A glutamine on one helix of the glycosyltransferase 2-like domain-containing protein from Acinetobacter baumannii lies in the midst of an antibody Fv's modelled binding site, with a strand and loops nearby. Every structure and binding verdict here comes from computation rather than experiment.

Target sequence: MFSVLSSIYHKEQPEHFNTCMESIWDNQTLKPTEIVLIEDGPLTPELDQVIAQWQKKLGNVLRVTKLEKNVGTGKAKNIGLQECNYDIVSIVDTDDIYVPERFENRLNFYNKILKFLLLEDKFLNLLRILEIR

Starting Fv: VH: EVQLVESGGGLVQPGGSLRLSCAASGFTDSGRNSHWVRQAPGKGLEWVASIRPRLGVSSYADSVKGRFTISADTSKNTAYLQMNSLRAEDTAVYYCARKADPEDGPLDQLRAFAYWGQGTLVTVSS VL: DIQMTQSPSSLSASVGDRVTITCRASQSINNYLAWYQQKPGKAPKLLIYSASNLQSGVPSRFSGSRSGTDFTLTISSLQPEDFATYYCQQDSIVPRTFGQGTKVEIK

Backbone model:
Amino acid sequence: MFSVLSSIYHKEQPEHFNTCMESIWDNQTLKPTEIVLIEDGPLTPELDQVIAQWQKKLGNVLRVTKLEKNVGTGKAKNIGLQECNYDIVSIVDTDDIYVPERFENRLNFYNKILKFLLLEDKFLNLLRILEIR
Amino acid sequence: EVQLVESGGGLVQPGGSLRLSCAASGFTDSGRNSHWVRQAPGKGLEWVASIRPRLGVSSYADSVKGRFTISADTSKNTAYLQMNSLRAEDTAVYYCARKADPEDGPLDQLRAFAYWGQGTLVTVSS
Amino acid sequence: DIQMTQSPSSLSASVGDRVTITCRASQSINNYLAWYQQKPGKAPKLLIYSASNLQSGVPSRFSGSRSGTDFTLTISSLQPEDFATYYCQQDSIVPRTFGQGTKVEIK
């Protein structure tokens, strides 16, 4: 079980966001348990509409939290970590497109690293964030 | 049986410090998010701080930033609120709260505070 | 910060009455609203999550609804144990904020 975390701000293109969402949900061989989206300040009406369409499609899987003002992607994603329900978090950018096996391959890699770290007694400091290209 | 128990409240002078504890029991996961919510006498509820220990992130209300520090000891399933530079307006009952486990219901349920402690009173007065 | 305005601030009612409490958000919060009950000297208790979903163990006489930015908590037939203060809380916009409360008193 794992969370996908992303942030979005007003200059994002609705088509790019839509294509990104298709790539992280519809096209994935392993679907995320939840998608946490941080609205980094007020968005355009067009972005609001696309997000609402995805909320209707995904129901409670897509969890949206709003910030009153833009604080930048780093700060927005740190706030978003508080909102994730799972300790395994994949961070994505809304202007990227992801290959169908991305989450399956990354979770397999994470499980190999965790097994290695447990054998080497290096457990604690690596469970936080697992988003590595 | 899930329980949250706050402790460490008391009377303190303005500018003083206190450390609150929230001991959790009956939770199988000691790394879960912990929250502090306060209620001034005769007033409503105000969110104060949150921590997610395993992810190493915390957040604070503007009214307490720079003065309060939330922390956790996952080996003891205990969250802490270090309160420094206390002011009269910090006088309140301080509750710790947690959300439901992901296994216990739909994700919509997990947005709300399902578990609360009994509260501990902090009084800041000369 | 988003303001959550409850009305009325207090009301008096008799056992068996239908009670309605409203909460208005100053901005759109979707359905990300919870209702809590608090009795004197006790912690809040979660009643309703996501505007209309009943928390496990809460009696079915409690219900919640939404119309735009207006949210309603209804108690269909007030019981003696329902005399309390009720709070709404939004969970859409950071920081999370609570309404000021509605006290339900015995008439």
């Amino acid at each position: 079980m794992f969370s996908v975390l992303s942030s979005i701000y007003h200059k994002e293109q609705p088509e790019h966001f839509n294509t990104c969402m298709e790539s992280i949900w519809d096209n994935q061989t392993l679907k995320p348990t939840e998608i946490v989206l941080i609205e980094d300040g007020p968005l355009t009406p067009e972005l609001d509409q696309v997000i609402a369409q995805w909320q209707k499609k995904l129901g409670n899987v897509l969890r949206v939290t709003k910030l009153e003002k833009n604080v930048g992607t780093g700060k927005a994603k740190n706030i978003g970590l508080q909102e994730c329900n799972y300790d395994i978090v994949s961070i994505v950018d809304t202007d990227d497109i992801y290959v169908p096996e991305r989450f399956e391959n990354r979770l397999n890699f994470y499980n190999k690293i965790l097994k290695f770290l447990l054998l080497e007694d290096k457990f604690l400091n690596l469970l936080r964030i697992l988003e590595i290209r | 049986e899930v329980q949250l128990v706050e402790s460490g409240g008391g009377l303190v002078q303005p500018g003083g410090s206190l450390r609150l504890s929230c001991a959790a029991s009956g939770f199988t996961d000691s790394g879960r998010n912990s929250h502090w919510v306060r209620q001034a006498p005769g007033k409503g509820l105000e969110w104060v701080a949150s921590i997610r220990p395993r992810l190493g992130v915390s957040s604070y209300a503007d009214s307490v930033k720079g003065r309060f520090t939330i922390s956790a000891d996952t080996s003891k399933n205990t969250a802490y609120l270090q309160m420094n530079s206390l002011r009269a307006e910090d006088t309140a009952v301080y509750y710790c709260a947690r959300k439901a486990d992901p296994e216990d219901g739909p994700l919509d349920q997990l947005r709300a505070f399902a578990y609360w402690g009994q509260g501990t009173l902090v009084t800041v007065s000369s | 910060d988003i303001q959550m305005t409850q009305s009325p601030s207090s009301l008096s009612a008799s056992v068996g009455d239908r009670v309605t409490i409203t909460c208005r958000a100053s901005q759109s919060i979707n359905n990300y609203l919870a209702w809590y009950q608090q009795k004197p000297g006790k912690a809040p208790k979660l009643l309703i999550y996501s505007a209309s979903n009943l928390q496990s163990g809460v009696p079915s006489r409690f219900s919640g609804s939404r119309s735009g930015t207006d949210f309603t908590l209804t108690i269909s037939s007030l019981q003696p144990e329902d005399f309390a203060t009720y709070y709404c809380q939004q969970d859409s916009i950071v920081p999370r904020t609570f309404g000021q409360g509605t006290k339900v008193e015995i008439k």

Numbering runs sequentially along each chain. Each variant is compared with the template, the best design so far, and its mutations are carried forward only if it becomes the new template.

## Heavy-chain Val57

In CDR-H2, Val57 rests against target Leu81 and that glutamine, Gln82, to which its backbone hydrogen-bonds. Is p.Val57Lys likely to strengthen binding?

No, it probably weakens it. Lysine keeps those contacts and hydrogen-bonds to target Asn78, but heavy-chain Ser50 loses its bond to target Gln82, and heavy-chain Leu55 leaves target Asp87. The long, charged side chain may unsettle its neighbours.

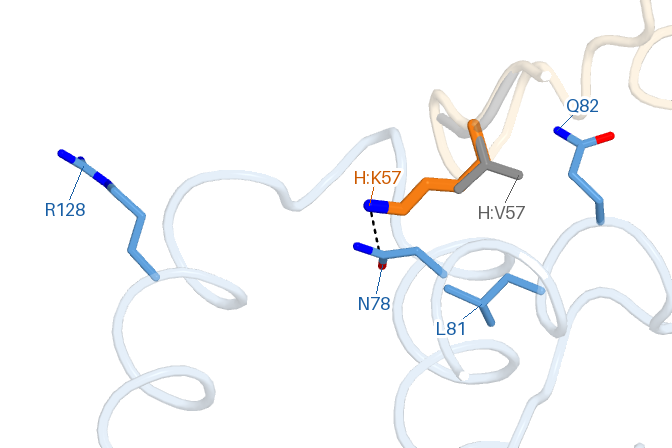
Heavy-chain p.Val57Lys beside target Asn78, Leu81 and Gln82, with the old side chain gray, the new one orange and target residues blue. The close-ups each come from a single predicted structure, whose polar contacts are dashed; the text counts only contacts that most of the models share.

## Heavy-chain Leu110

This CDR-H3 leucine lies against target loop residue Asn85. Is p.Leu110Glu expected to keep, gain or lose binding?

It is likely to lose binding. Glutamate still touches target Asn85 but finds no charged partner, so it may pay for shedding water without compensation.

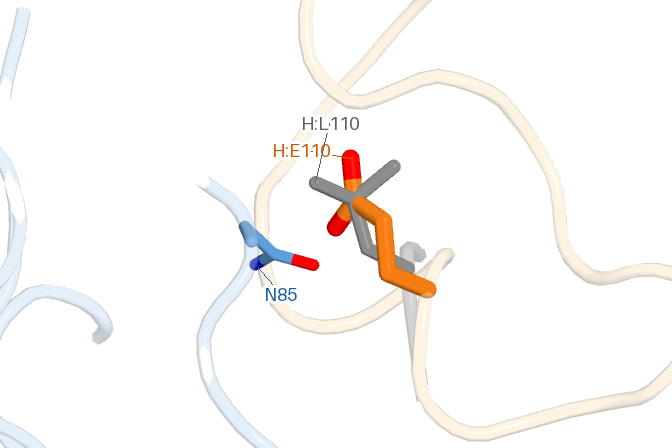
Heavy-chain p.Leu110Glu beside target Asn85.

## Heavy-chain Leu55

In CDR-H2, Leu55 contacts target Leu81, Asp87 and Arg128. Is predicted binding diminished in the p.Leu55Ala variant?

No, it is essentially undiminished. Alanine touches target Ile129 instead, and heavy-chain Arg52 gains a hydrogen bond to the backbone of target Leu81, perhaps offsetting the lost packing.

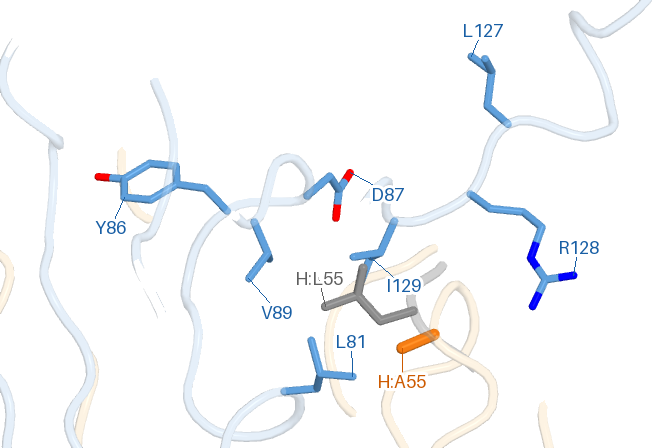
Heavy-chain p.Leu55Ala with target Leu81, Asp87, Arg128 and Ile129.

## Light-chain Tyr32

This CDR-L1 tyrosine hydrogen-bonds to target Gln55, on a helix. Is p.Tyr32Trp likely to strengthen binding?

No, it probably weakens it. Tryptophan only grazes target Gln55, Asn60 and Val64, while heavy-chain Lys99 ends up near the similarly charged target Arg63. The larger ring seems to give up a hydrogen bond without finding a snug fit.

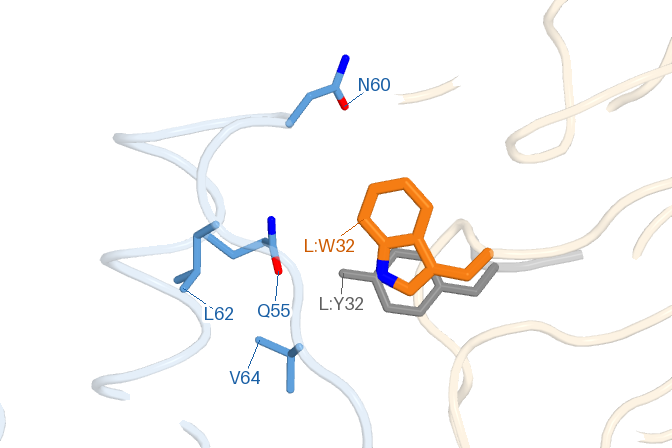
Light-chain p.Tyr32Trp with target Gln55, Asn60 and Val64.

## Heavy-chain Gly56

This CDR-H2 glycine has no lasting contact with the target. Should p.Gly56Trp be expected to keep, gain or lose binding?

It is likely to keep it. Tryptophan reaches target Leu126, but this contact may be too peripheral to matter.

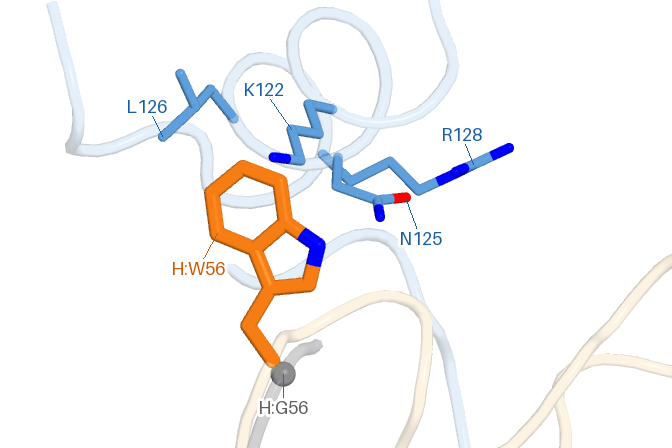
Heavy-chain p.Gly56Trp near target Asn125, Leu126 and Arg128.

## Heavy-chain Leu55 and Asp108

Leu55 meets target Leu81, Asp87 and Arg128, while Asp108 in CDR-H3 just brushes target Asn60. Does p.Leu55Phe + p.Asp108Ser diminish predicted binding?

No, it enhances it, and this variant becomes the template. Phenylalanine covers target Leu81, Asp87, Val89 and Ile129, while serine remains marginal. Heavy-chain Arg52 gains a bond to the target's Leu81 backbone, and light-chain Tyr32 settles against target Val64. An aromatic ring plausibly suits this largely hydrophobic patch, but neither mutation is tested alone, so neither can take the credit.

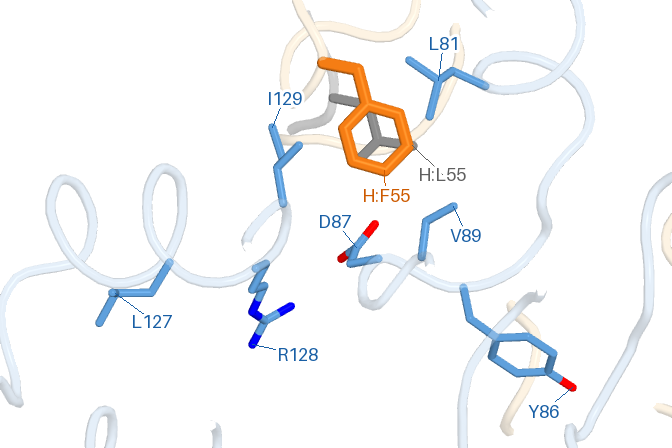
Heavy-chain p.Leu55Phe with target Leu81, Asp87, Val89 and Ile129.

## Heavy-chain Arg111

In CDR-H3, Arg111 hydrogen-bonds to target Thr65 and presses against target Arg63, another positive charge. Is p.Arg111Asn likely to strengthen binding?

Yes, likely, and it joins the template. Asparagine hydrogen-bonds to and rests on target Arg63, which also gains packing from light-chain Tyr32 and a salt bridge and backbone hydrogen bond from light-chain Asp91. Relieving the repulsion may let this strand residue engage both chains.

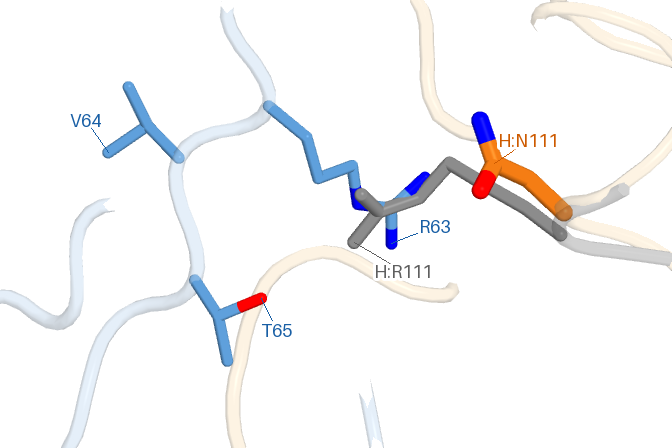
Heavy-chain p.Arg111Asn with target Arg63, Val64 and Thr65.

## Heavy-chain Asp29 and light-chain Ser92

Asp29 in CDR-H1 sits near target Asp87, also negative, and Ser92 in CDR-L3 pairs backbone to backbone with target Lys66. Is p.Asp29Lys + p.Ser92Glu expected to keep, gain or lose binding?

It is likely to lose a great deal. Glutamate keeps the pairing and adds a salt bridge to target Lys66, while the new lysine finds no stable contact. However, light-chain Ser28 and Tyr32 lose hydrogen bonds to target Lys66 and Gln55, respectively. Around target Arg63, heavy-chain Asn111 stops packing and light-chain Arg96 brings positive charge close. These disturbances may outweigh the salt bridge, though neither mutation can be singled out.

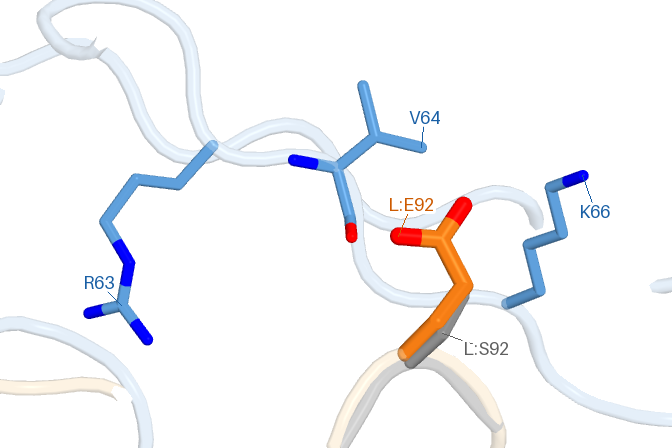
Light-chain p.Ser92Glu with target Arg63, Val64 and Lys66.

## Heavy-chain Gly105 and Asn111

In CDR-H3, Gly105 makes no consistent target contact, and Asn111 hydrogen-bonds to target Arg63. Is predicted binding diminished by p.Gly105Ala + p.Asn111Arg?

No, it is about the same. Alanine stays out of contact, while arginine restores the like-charge pairing, and light-chain Tyr32 and Asp91 let go of target Arg63. The contacts do not explain this tolerance. Alanine might compensate indirectly, or asparagine's advantage may depend on context.

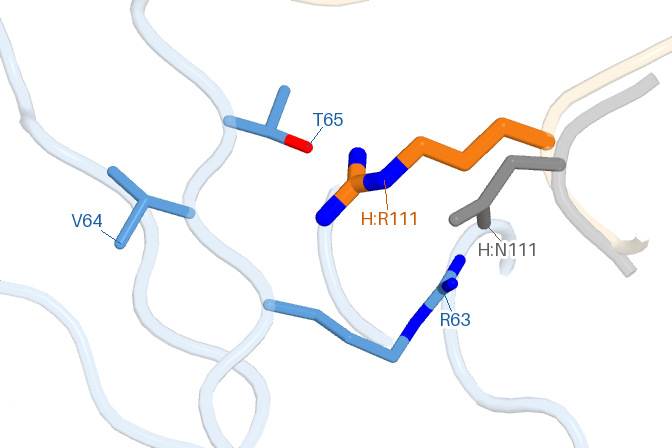
Heavy-chain p.Asn111Arg with target Arg63, Val64 and Thr65.

## Heavy-chain Ser50 and light-chain Ser28

Through their backbones, Ser50 in CDR-H2 hydrogen-bonds to target Gln82, and Ser28 in CDR-L1 to target Lys66. Is p.Ser50Ala + p.Ser28Ala likely to strengthen binding?

No, it is probably neutral. Ala50 keeps its bond, Ala28 only skims target Lys66, and heavy-chain Val57 loses its backbone bond to target Gln82. Neither serine hydroxyl appears essential.

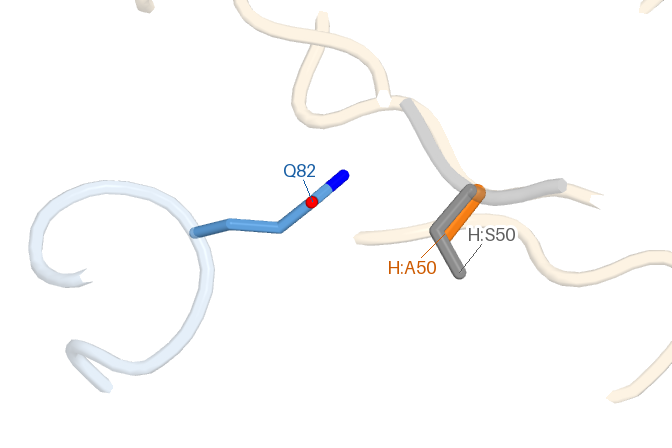
Heavy-chain p.Ser50Ala beside target Gln82.

## Heavy-chain Asn33

This CDR-H1 asparagine hydrogen-bonds to the backbone of target Gln82. Would p.Asn33Gln be expected to keep, gain or lose binding?

It is likely to lose binding heavily. Glutamine keeps the bond and adds packing on target Gln82, and heavy-chain Ser50 bonds to that residue in a new way. Yet the backbones of heavy-chain Ser50 and Val57 release target Gln82, and heavy-chain Arg52 releases the target's Leu81 backbone. One extra methylene apparently disrupts a closely fitted network.

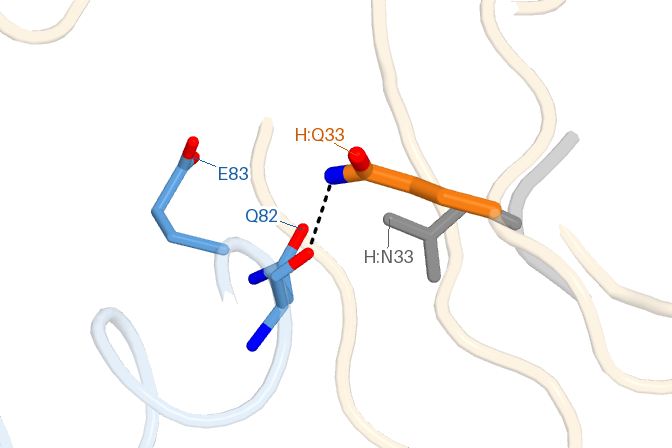
Heavy-chain p.Asn33Gln with target Gln82 and Glu83.

## Heavy-chain Pro102

In CDR-H3, Pro102 leans on target Tyr86. Is modelled binding diminished in the p.Pro102Thr variant?

No, it is much the same. Threonine touches both Asn85 and Tyr86 of the target, suggesting that another compact side chain can replace the proline ring.

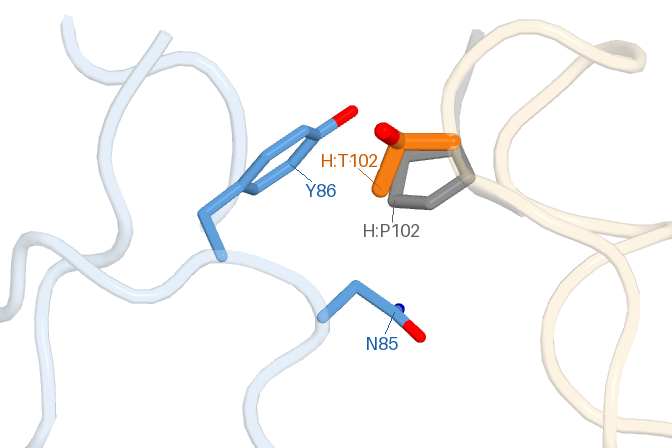
Heavy-chain p.Pro102Thr with target Asn85 and Tyr86.

## Heavy-chain Ser50

The template's Ser50 still bonds through its backbone to target Gln82. Is p.Ser50Arg likely to strengthen binding?

No, it probably weakens it. Arginine hydrogen-bonds to and lies against target Gln82 and forms a salt bridge with target Glu83. But the backbone bond disappears, and heavy-chain Val57 comes away from target Leu81. Since alanine is tolerated here, crowding is a plausible cause.

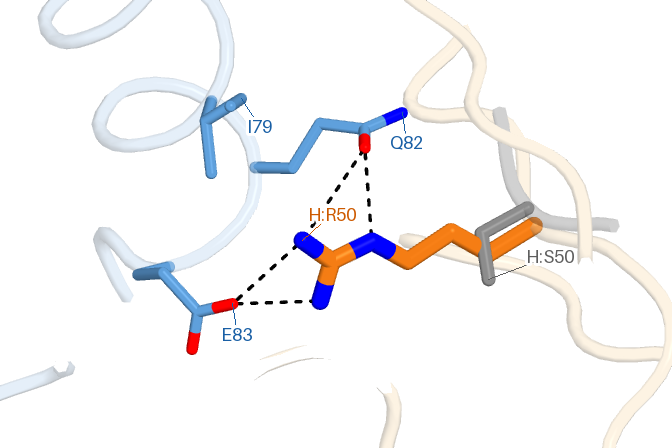
Heavy-chain p.Ser50Arg with target Ile79, Gln82 and Glu83.

## Light-chain Val94

In CDR-L3, Val94 pairs with the backbone of target Lys66 and touches target Leu67. Is p.Val94Leu expected to keep, gain or lose binding?

It is likely to gain binding, and becomes part of the template. Leucine retains both contacts and reaches target Thr65, while light-chain Asp91 is no longer near the similarly charged target Glu83. Fuller coverage of the strand may outweigh the loss of light-chain Tyr32's bond to target Gln55 and heavy-chain Val57's contact with target Asn78.

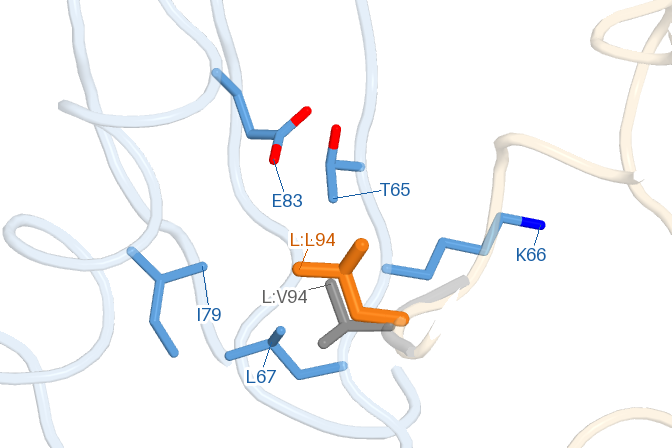
Light-chain p.Val94Leu with target Thr65, Lys66 and Leu67.

## Heavy-chain Ser58

This CDR-H2 serine makes only glancing contact with target Gln82. Does p.Ser58Thr diminish predicted binding?

No, it is about unchanged. Threonine is just as marginal, so its extra methyl presumably adds little, although light-chain Tyr32 regains its bond to target Gln55.

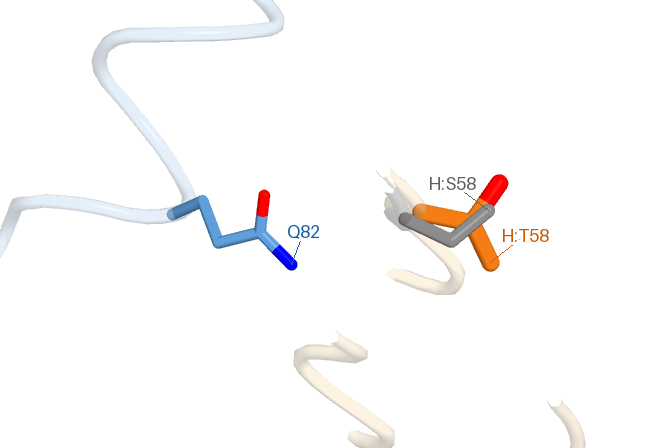
Heavy-chain p.Ser58Thr beside target Gln82.

## What the predictions favor

The best design carries heavy-chain p.Leu55Phe + p.Asp108Ser + p.Arg111Asn and light-chain p.Val94Leu. It is predicted to bind far better than the starting Fv, with a confidently modelled interface.

Final Fv: VH: EVQLVESGGGLVQPGGSLRLSCAASGFTDSGRNSHWVRQAPGKGLEWVASIRPRFGVSSYADSVKGRFTISADTSKNTAYLQMNSLRAEDTAVYYCARKADPEDGPLSQLNAFAYWGQGTLVTVSS VL: DIQMTQSPSSLSASVGDRVTITCRASQSINNYLAWYQQKPGKAPKLLIYSASNLQSGVPSRFSGSRSGTDFTLTISSLQPEDFATYYCQQDSILPRTFGQGTKVEIK

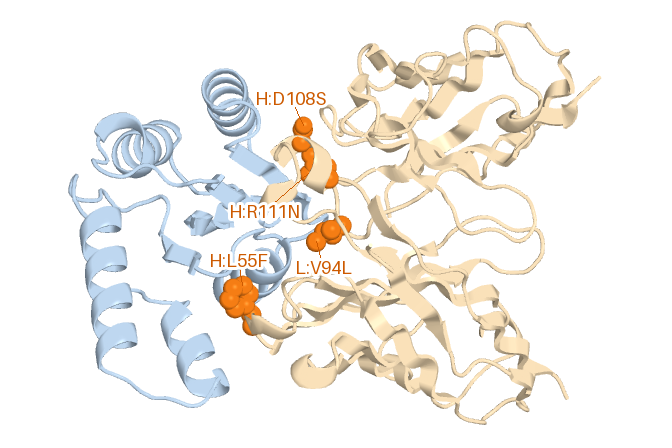
The final complex, with the target pale blue, the binder pale orange and side chains differing from the start as orange spheres.

Around target Gln82, the predictions favor short heavy-chain side chains: asparagine at 33, serine or alanine at 50, and valine at 57. Heavy-chain Arg52 bonds to the nearby target backbone and, with heavy-chain Arg54, forms salt bridges to target Asp87. Phenylalanine at heavy-chain 55 fits the adjoining hydrophobic patch, though its benefit is seen only alongside p.Asp108Ser.

Along the target strand, they favor backbone pairing from light-chain 92 and 94, with leucine at 94 and tyrosine at light-chain 32. Light-chain Asp91 and Arg96 complement target Arg63 and Glu83, respectively. Neutral, polar asparagine is preferred at heavy-chain 111, with some doubt because arginine is tolerated alongside p.Gly105Ala.

They disfavor longer side chains crowding target Gln82, glutamate replacing heavy-chain Leu110, tryptophan at light-chain 32, and the combination of heavy-chain Lys29 with light-chain Glu92. Above all, they argue against adding a salt bridge or hydrogen bond at the cost of the surrounding network.